# A two-helix minibinder against riboflavin kinase

The surface this binder covers is formed mainly by two helices of riboflavin kinase from Nitrososphaerota. Leucine, isoleucine and phenylalanine side chains make a hydrophobic strip there, bordered by polar and charged groups. The binder, 65 residues long, lays two helices of its own against it.

Target sequence: MKSSYLSTFIQLLLLGAKNPIELSTYELAQSIDKTQQTASQHLLFLEKNNLIFRYKIDGNDVIKISDSGLDYLKSVNQQITSAFDENPSDIITGTLFSGLGEGAYYISLAGYKKQFVSKLGFEPYPGTLNLKISDVAHKQFFDKLSKPDGILIEGFTDKKRTYGNVKCFPCTINSNIQGSIIVIERTHHDHSVVELISPIFLRKKLKLNDGDEVSVQVDI

Starting binder sequence: SPMTVDEFLSKYLDKFIEKVRKKREEERKSGGSSSASEALLKEIREDYVILSAFFNALIDLAESQ

Predicted starting complex, target first:
Amino acid sequence: MKSSYLSTFIQLLLLGAKNPIELSTYELAQSIDKTQQTASQHLLFLEKNNLIFRYKIDGNDVIKISDSGLDYLKSVNQQITSAFDENPSDIITGTLFSGLGEGAYYISLAGYKKQFVSKLGFEPYPGTLNLKISDVAHKQFFDKLSKPDGILIEGFTDKKRTYGNVKCFPCTINSNIQGSIIVIERTHHDHSVVELISPIFLRKKLKLNDGDEVSVQVDI
Amino acid sequence: SPMTVDEFLSKYLDKFIEKVRKKREEERKSGGSSSASEALLKEIREDYVILSAFFNALIDLAESQ
């Protein structure tokens, strides 16, 4: 519906038309600062769409907003909220690239695997998906993560070496695949990189090649 | 001076919709968030607060009568 029709509908509400009111087309035209022809067109549109009732009582024009009209007002508010929520700053897009394969080794270690299952609720496919992101996206991504602590996967020691802590941030990949961002504490880290794990083989399931875009939304 | 309903919707609702569309386009071109898209998000939040307050007040008015 055009915003001009919506403005007339809102004006009727402000004039008290939730209950029946006496209001001529001329009086409406003055109230909305439009011509009588424009006011008549707006009343016809609102009536045809079942947003108002028009009738006569003792020869006087009476207007009442319908129940469908009140539902429409609520739906406009819901559409504004949905448009705001669908524009979130918590979705990050990155470009897929191949690492050295070290992620497959680390995430398959028994000392991590049990914790992934108990704390994330899934056993990761043995491999990571590496995304290159812009510097701006990286900063905003880490600003979002600074408030939630993430899920701590505790480091451990085996006969060969000591393995560090891993922080996990559950996420949704390409709008529908469950996974997690992982952050491994290291001396050197490329701030343009995000690593993902998932219970499935993401490259095969999503038919991804290096250079393809992948979207990530951190779960609440 | 008081703003008409038509002026209010033109200033806040129509501009909100346009800014949302522009932010989506900017993020599509940049492969994610950018400083331009974050500036738009700030403006979108400001418009949203005003629009939400306005429509909630209208709904409260309608339900109180």

All structures here are models, and every effect on binding is a computed estimate that no experiment has tested. Each design makes one substitution in the binder, always starting from the best design so far.

## Around target Phe84

The first design makes Tyr48→Val in the binder's second helix, where the tyrosine rests against target Ile80, Thr81 and Phe84. In this variant, the predicted interaction with the target is greatly weakened. The binder has no reliable placement, probably because a short, branched valine cannot span the surface that the ring covers.

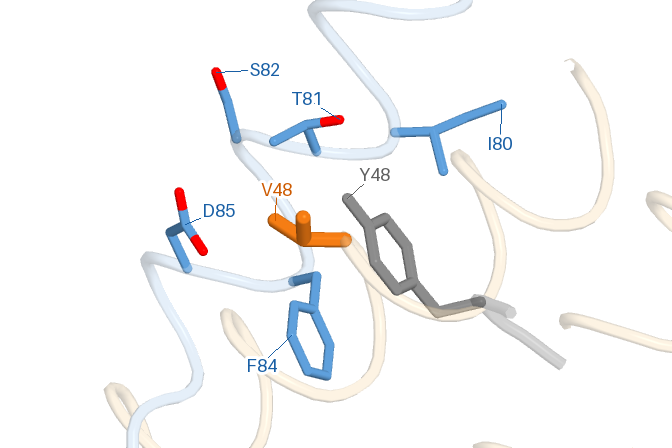
Tyr48→Val overlaid on the earlier pose, with the old side chain in gray, the new one in orange, and target residues including Ile80, Thr81 and Phe84 in blue. Only one of the repeated predictions is pictured each time, with dashes for its possible hydrogen bonds; the text goes by what most predictions agree on, which may be fewer bonds.

One turn away, Arg45→Glu reverses the charge of a residue that touches target Phe84. With this substitution, the binder's predicted affinity climbs, and it becomes the best design so far. Glu45 also touches Phe84, so the contacts do not explain the gain. It is carried forward.

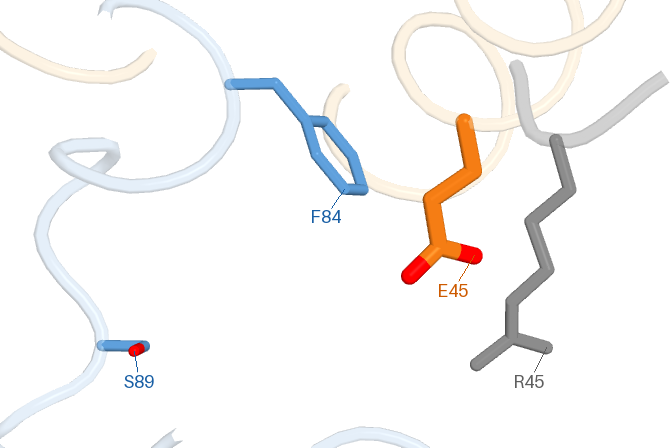
Arg45→Glu beside target Phe84 and Ser89.

## Around target Ser7 and Ile10

Asp6→Glu lengthens a first-helix side chain that lies against target Ser7, hydrogen-bonds to it, and forms a salt bridge with target Lys34. The substitution is predicted to disfavor binding, so Asp6 stays. Glutamate keeps the salt bridge but loses Ser7, suggesting that one extra methylene carries the carboxylate out of position for the hydrogen bond.

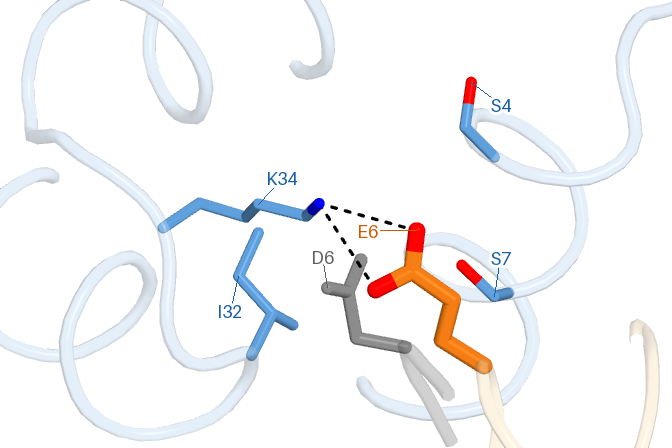
Asp6→Glu with target Ser4, Ser7, Ile32 and Lys34.

Phe55→Tyr adds a hydroxyl to a ring that bridges both target helices, touching Ile10, Leu73, Val76, Asn77 and Ile80. With tyrosine in place, the binder is expected to bind far more loosely. No dependable complex emerges. The likely difficulty is that this largely hydrophobic pocket offers the hydroxyl neither room nor a well-placed partner.

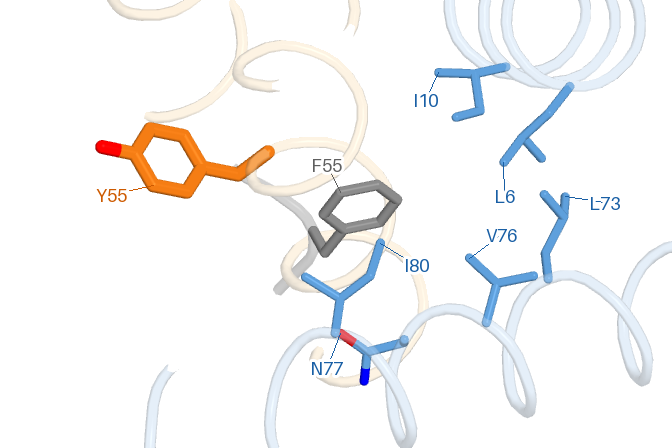
Phe55→Tyr among target Ile10, Leu73, Val76, Asn77 and Ile80.

Leu9→Trp enlarges a side chain nestled against target Leu6, Ser7 and Ile10. The prediction is a much looser binder than the best design so far. Its position on the target becomes uncertain, plausibly because the rigid indole cannot fit a space that suits leucine.

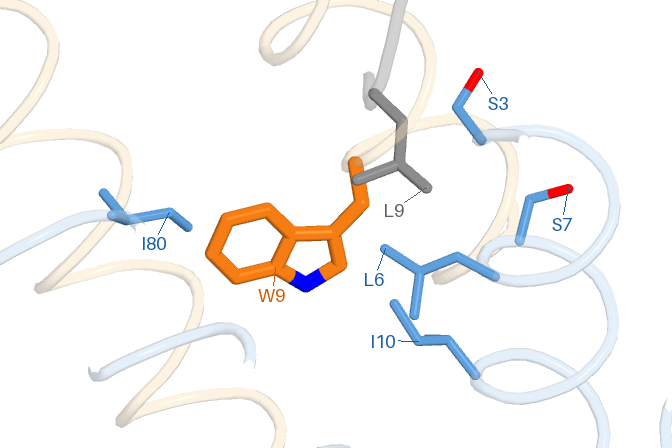
Leu9→Trp overlaid on the earlier pose, near target Leu6, Ser7 and Ile10.

## The outer reaches of the interface

Glu27→Ile removes a charge late in the first helix, at a position with no consistent target contact. I read the prediction as a gain for binding, and the best design so far now carries both Ile27 and Glu45. Ile27 makes no steady contact either. Elsewhere, binder Ile17 gains contact with target Ile220 and binder Arg24 with target Gln217, while binder Lys23 leaves target Asn87. The benefit seems indirect, perhaps a small change in how the helix sits.

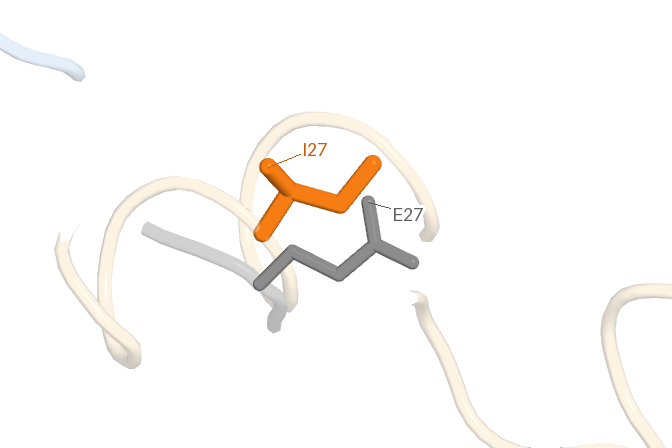
Glu27→Ile with the old binder overlaid on the new pose and no target residue near enough to draw.

At the other end of that helix, Val5→Ser replaces a side chain touching target Ser7 and Ile10. In this variant, the modeled interaction is sharply weakened. The binder finds no trustworthy placement, which suggests that small, polar serine cannot supply the nonpolar cover that valine gives target Ile10.

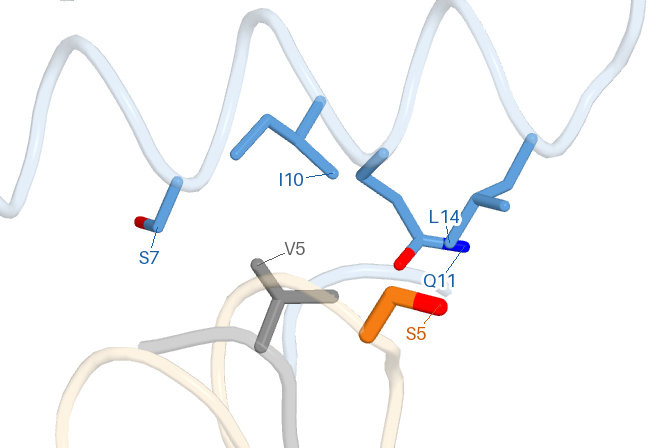
Val5→Ser overlaid on the earlier pose, with target Ser7, Ile10, Gln11 and Leu14.

Gln65→Glu alters the binder's C-terminal residue, which lies against target Lys18 and makes a backbone hydrogen bond to it. Here predicted affinity is roughly preserved, and the best design so far keeps Gln65. Glu65 only grazes the lysine. Binder Leu61 and Ser64 gain backbone hydrogen bonds to it, and Leu61 also meets target Leu13, but binder Asp14, Ile17 and Arg24 lose their respective contacts with target Ser3, Ile220 and Gln217. These changes may simply cancel.

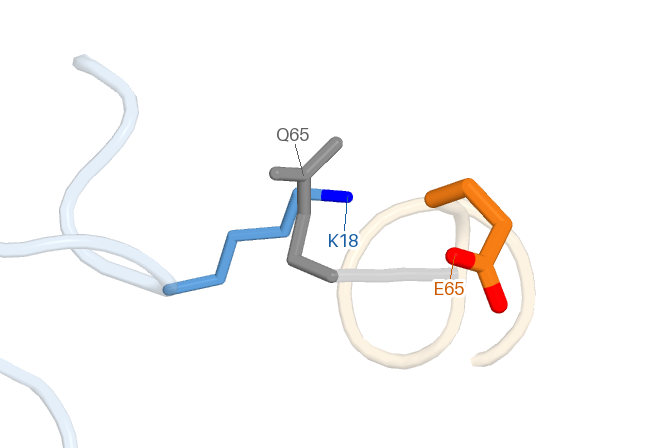
Gln65→Glu beside target Lys18, with the old binder overlaid on the new pose.

## Along the target helix from Lys74 to Phe84

Tyr48→Phe removes only the hydroxyl from the ring that covers target Ile80, Thr81 and Phe84. This substitution strongly disfavors binding in the model. The binder shifts, Phe48 retains only target Phe84, and binder Asp6 no longer rests against target Ser7. The hydroxyl may help seat the ring, although no hydrogen bond is evident to explain so large an effect.

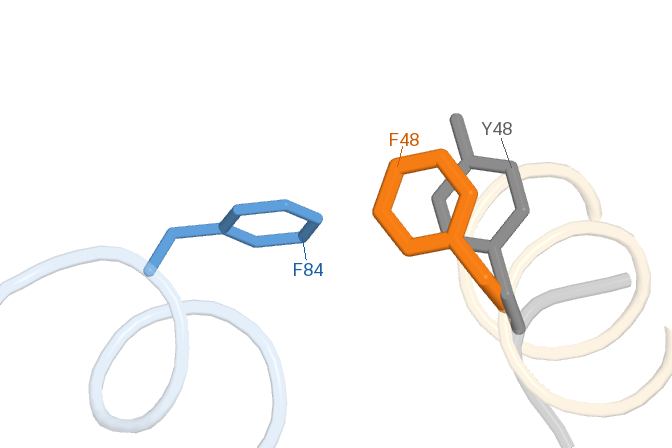
Tyr48→Phe beside target Phe84, with the old binder overlaid on the new pose.

Glu63→His replaces the salt-bridge partner of target Lys74. Once histidine is there, the binder is predicted to hold the target far more loosely. No convincing bound arrangement remains, probably because histidine lacks the negative charge that pairs with lysine.

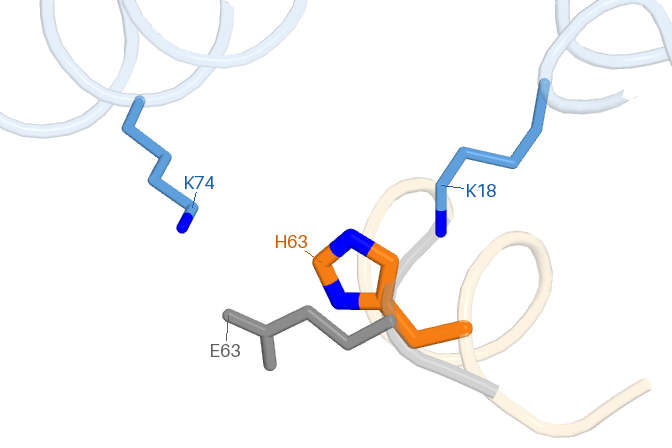
Glu63→His overlaid on the earlier pose, with target Lys18 and Lys74.

## Polar contacts of the binder's first helix

Arg24→Ile changes a residue that forms a salt bridge with target Glu86, lies along target Gln217 and hydrogen-bonds to the backbone of target Val218. Relative to the best design so far, this is expected to make a much looser binder. The modeled complex is unreliable. Isoleucine has neither arginine's reach nor its charged, hydrogen-bonding tip, and either loss could matter.

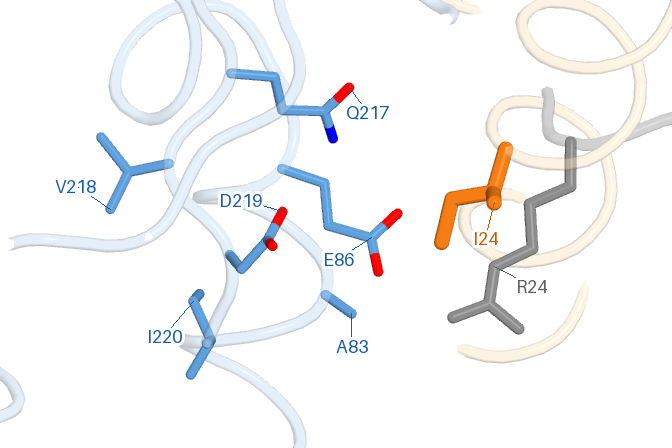
Arg24→Ile near target Glu86, Gln217, Val218 and Ile220.

Asp6→Met puts a nonpolar chain in place of the carboxylate linking target Ser7 and Lys34. As I see it, the prediction is a heavy loss for binding. The binder cannot be placed with confidence. Since glutamate also falls short, this position appears to need both aspartate's charge and its short reach.

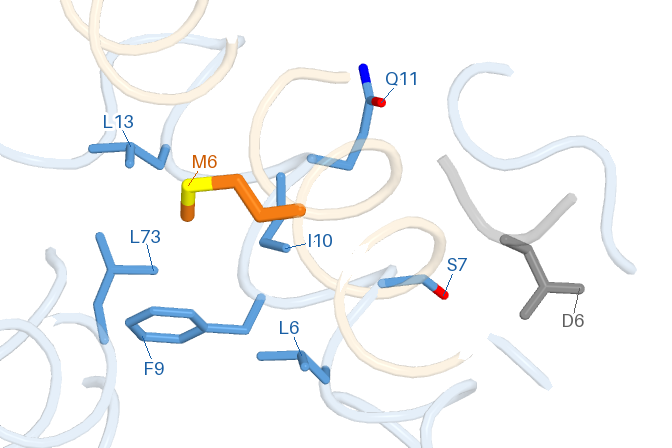
Asp6→Met overlaid on the earlier pose, with target residues including Leu6, Ser7 and Ile10.

## The middle of the hydrophobic strip

Phe54→Lys exchanges a ring that leans on target Ile10 for a flexible, charged chain. In this variant, the computed interaction is much weaker. No clear binding position survives, presumably because lysine is a poor replacement for a broad nonpolar face next to isoleucine.

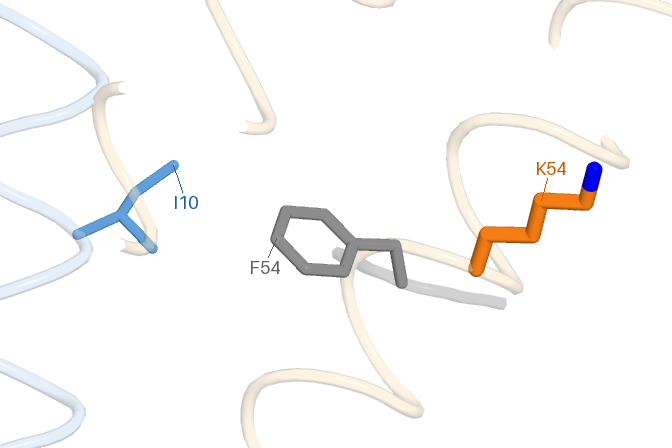
Phe54→Lys overlaid on the earlier pose, beside target Ile10.

Next door, Phe55→Gln places an amide where the ring meets target Ile10, Leu73, Val76, Asn77 and Ile80. With this substitution, predicted affinity drops steeply. The binder's placement is again doubtful. Tyrosine and glutamine differ in size and shape but both add polarity, so the pocket probably prefers a wholly nonpolar occupant.

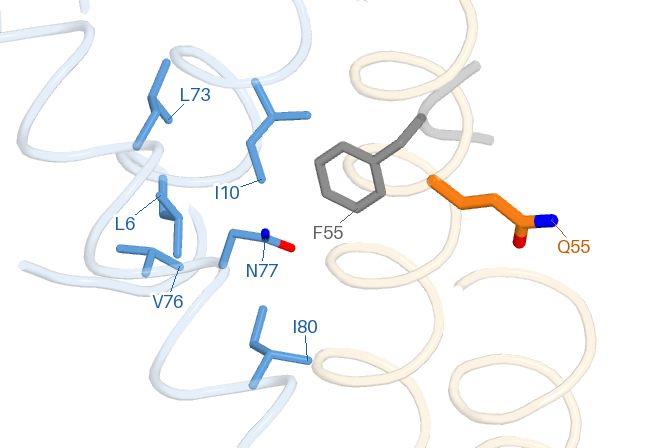
Phe55→Gln among target Ile10, Leu73, Val76, Asn77 and Ile80.

## The ends of the hydrophobic strip

Lys23→Trp replaces an amine that hydrogen-bonds to the backbone of target Glu86. The substitution disfavors binding in the prediction, and Lys23 stays. Tryptophan merely brushes target Ala83 and Phe84. Binder Phe16 also loses target Phe84, and binder Arg24 loses its salt bridge to target Glu86 and its contact with target Gln217. The bulky ring seems to disturb its neighbors while adding little itself.

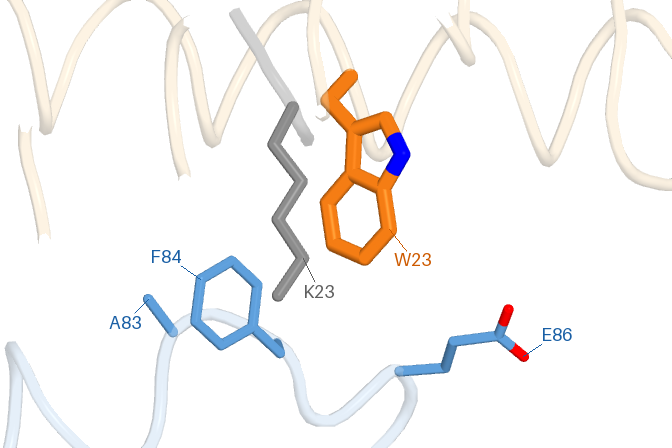
Lys23→Trp with target Ala83, Phe84 and Glu86.

Leu61→Glu introduces a charge where the binder touches target Leu14. With glutamate there, the binder is expected to bind much more loosely. The model yields no secure complex, plausibly because a carboxylate held against leucine gives up water without gaining a partner.

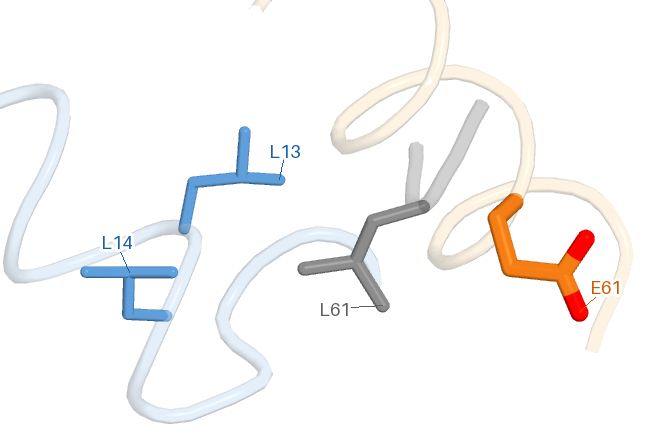
Leu61→Glu overlaid on the earlier pose, with target Leu13 and Leu14.

Tyr48→Leu offers an aliphatic side chain in place of the ring on target Ile80, Thr81 and Phe84. This is predicted to make a far looser binder than the best design so far. Its placement is unresolved. Valine, phenylalanine and leucine all fare badly here, implying that hydrophobicity alone is insufficient and that tyrosine's full length or polar tip matters.

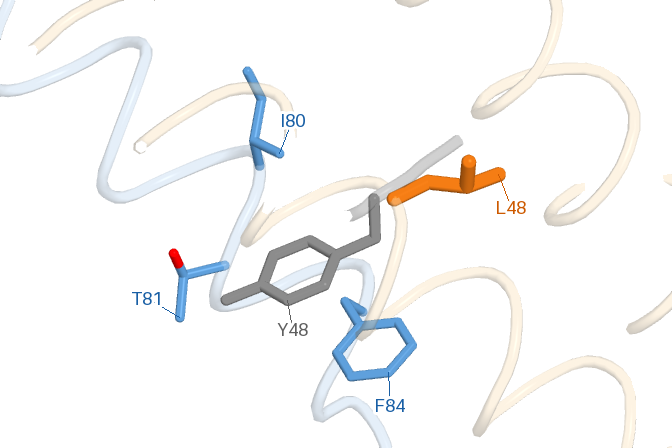
Tyr48→Leu overlaid on the earlier pose, with target Ile80, Thr81 and Phe84.

## The whole interface

The best design overall combines Arg45→Glu and Glu27→Ile. Its predicted binding is far better than that of the starting design, and its interface is modeled with confidence.

Final binder sequence: SPMTVDEFLSKYLDKFIEKVRKKREEIRKSGGSSSASEALLKEIEEDYVILSAFFNALIDLAESQ

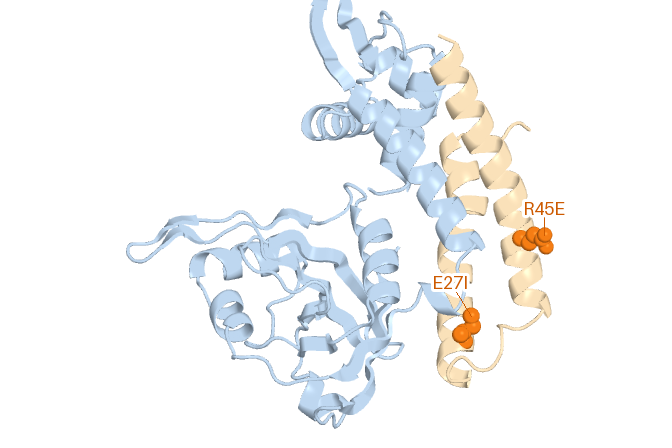
The final complex, with the target in pale blue, the binder in pale orange, and binder Ile27 and Glu45 as orange spheres.

The predictions favor a binder that covers the target's hydrophobic strip with closely fitted side chains. Binder Phe55 sits between the two target helices, Val5, Leu9 and Phe54 gather around target Ile10, and Leu61 covers target Leu14. At binder position 48, over target Ile80 and Phe84, tyrosine is preferred to every alternative tried.

Around that core, the models favor polar residues of suitable charge and length: binder Asp6 for target Ser7 and Lys34, binder Glu63 for target Lys74, and binder Lys23 and Arg24 for the region around target Glu86. They also prefer glutamate to arginine at binder position 45 and isoleucine to glutamate at 27, though neither gains a direct contact. They argue against adding polarity over the strip, placing tryptophan at binder position 9 or 23, trimming binder Tyr48, or removing the salt bridges at the rim.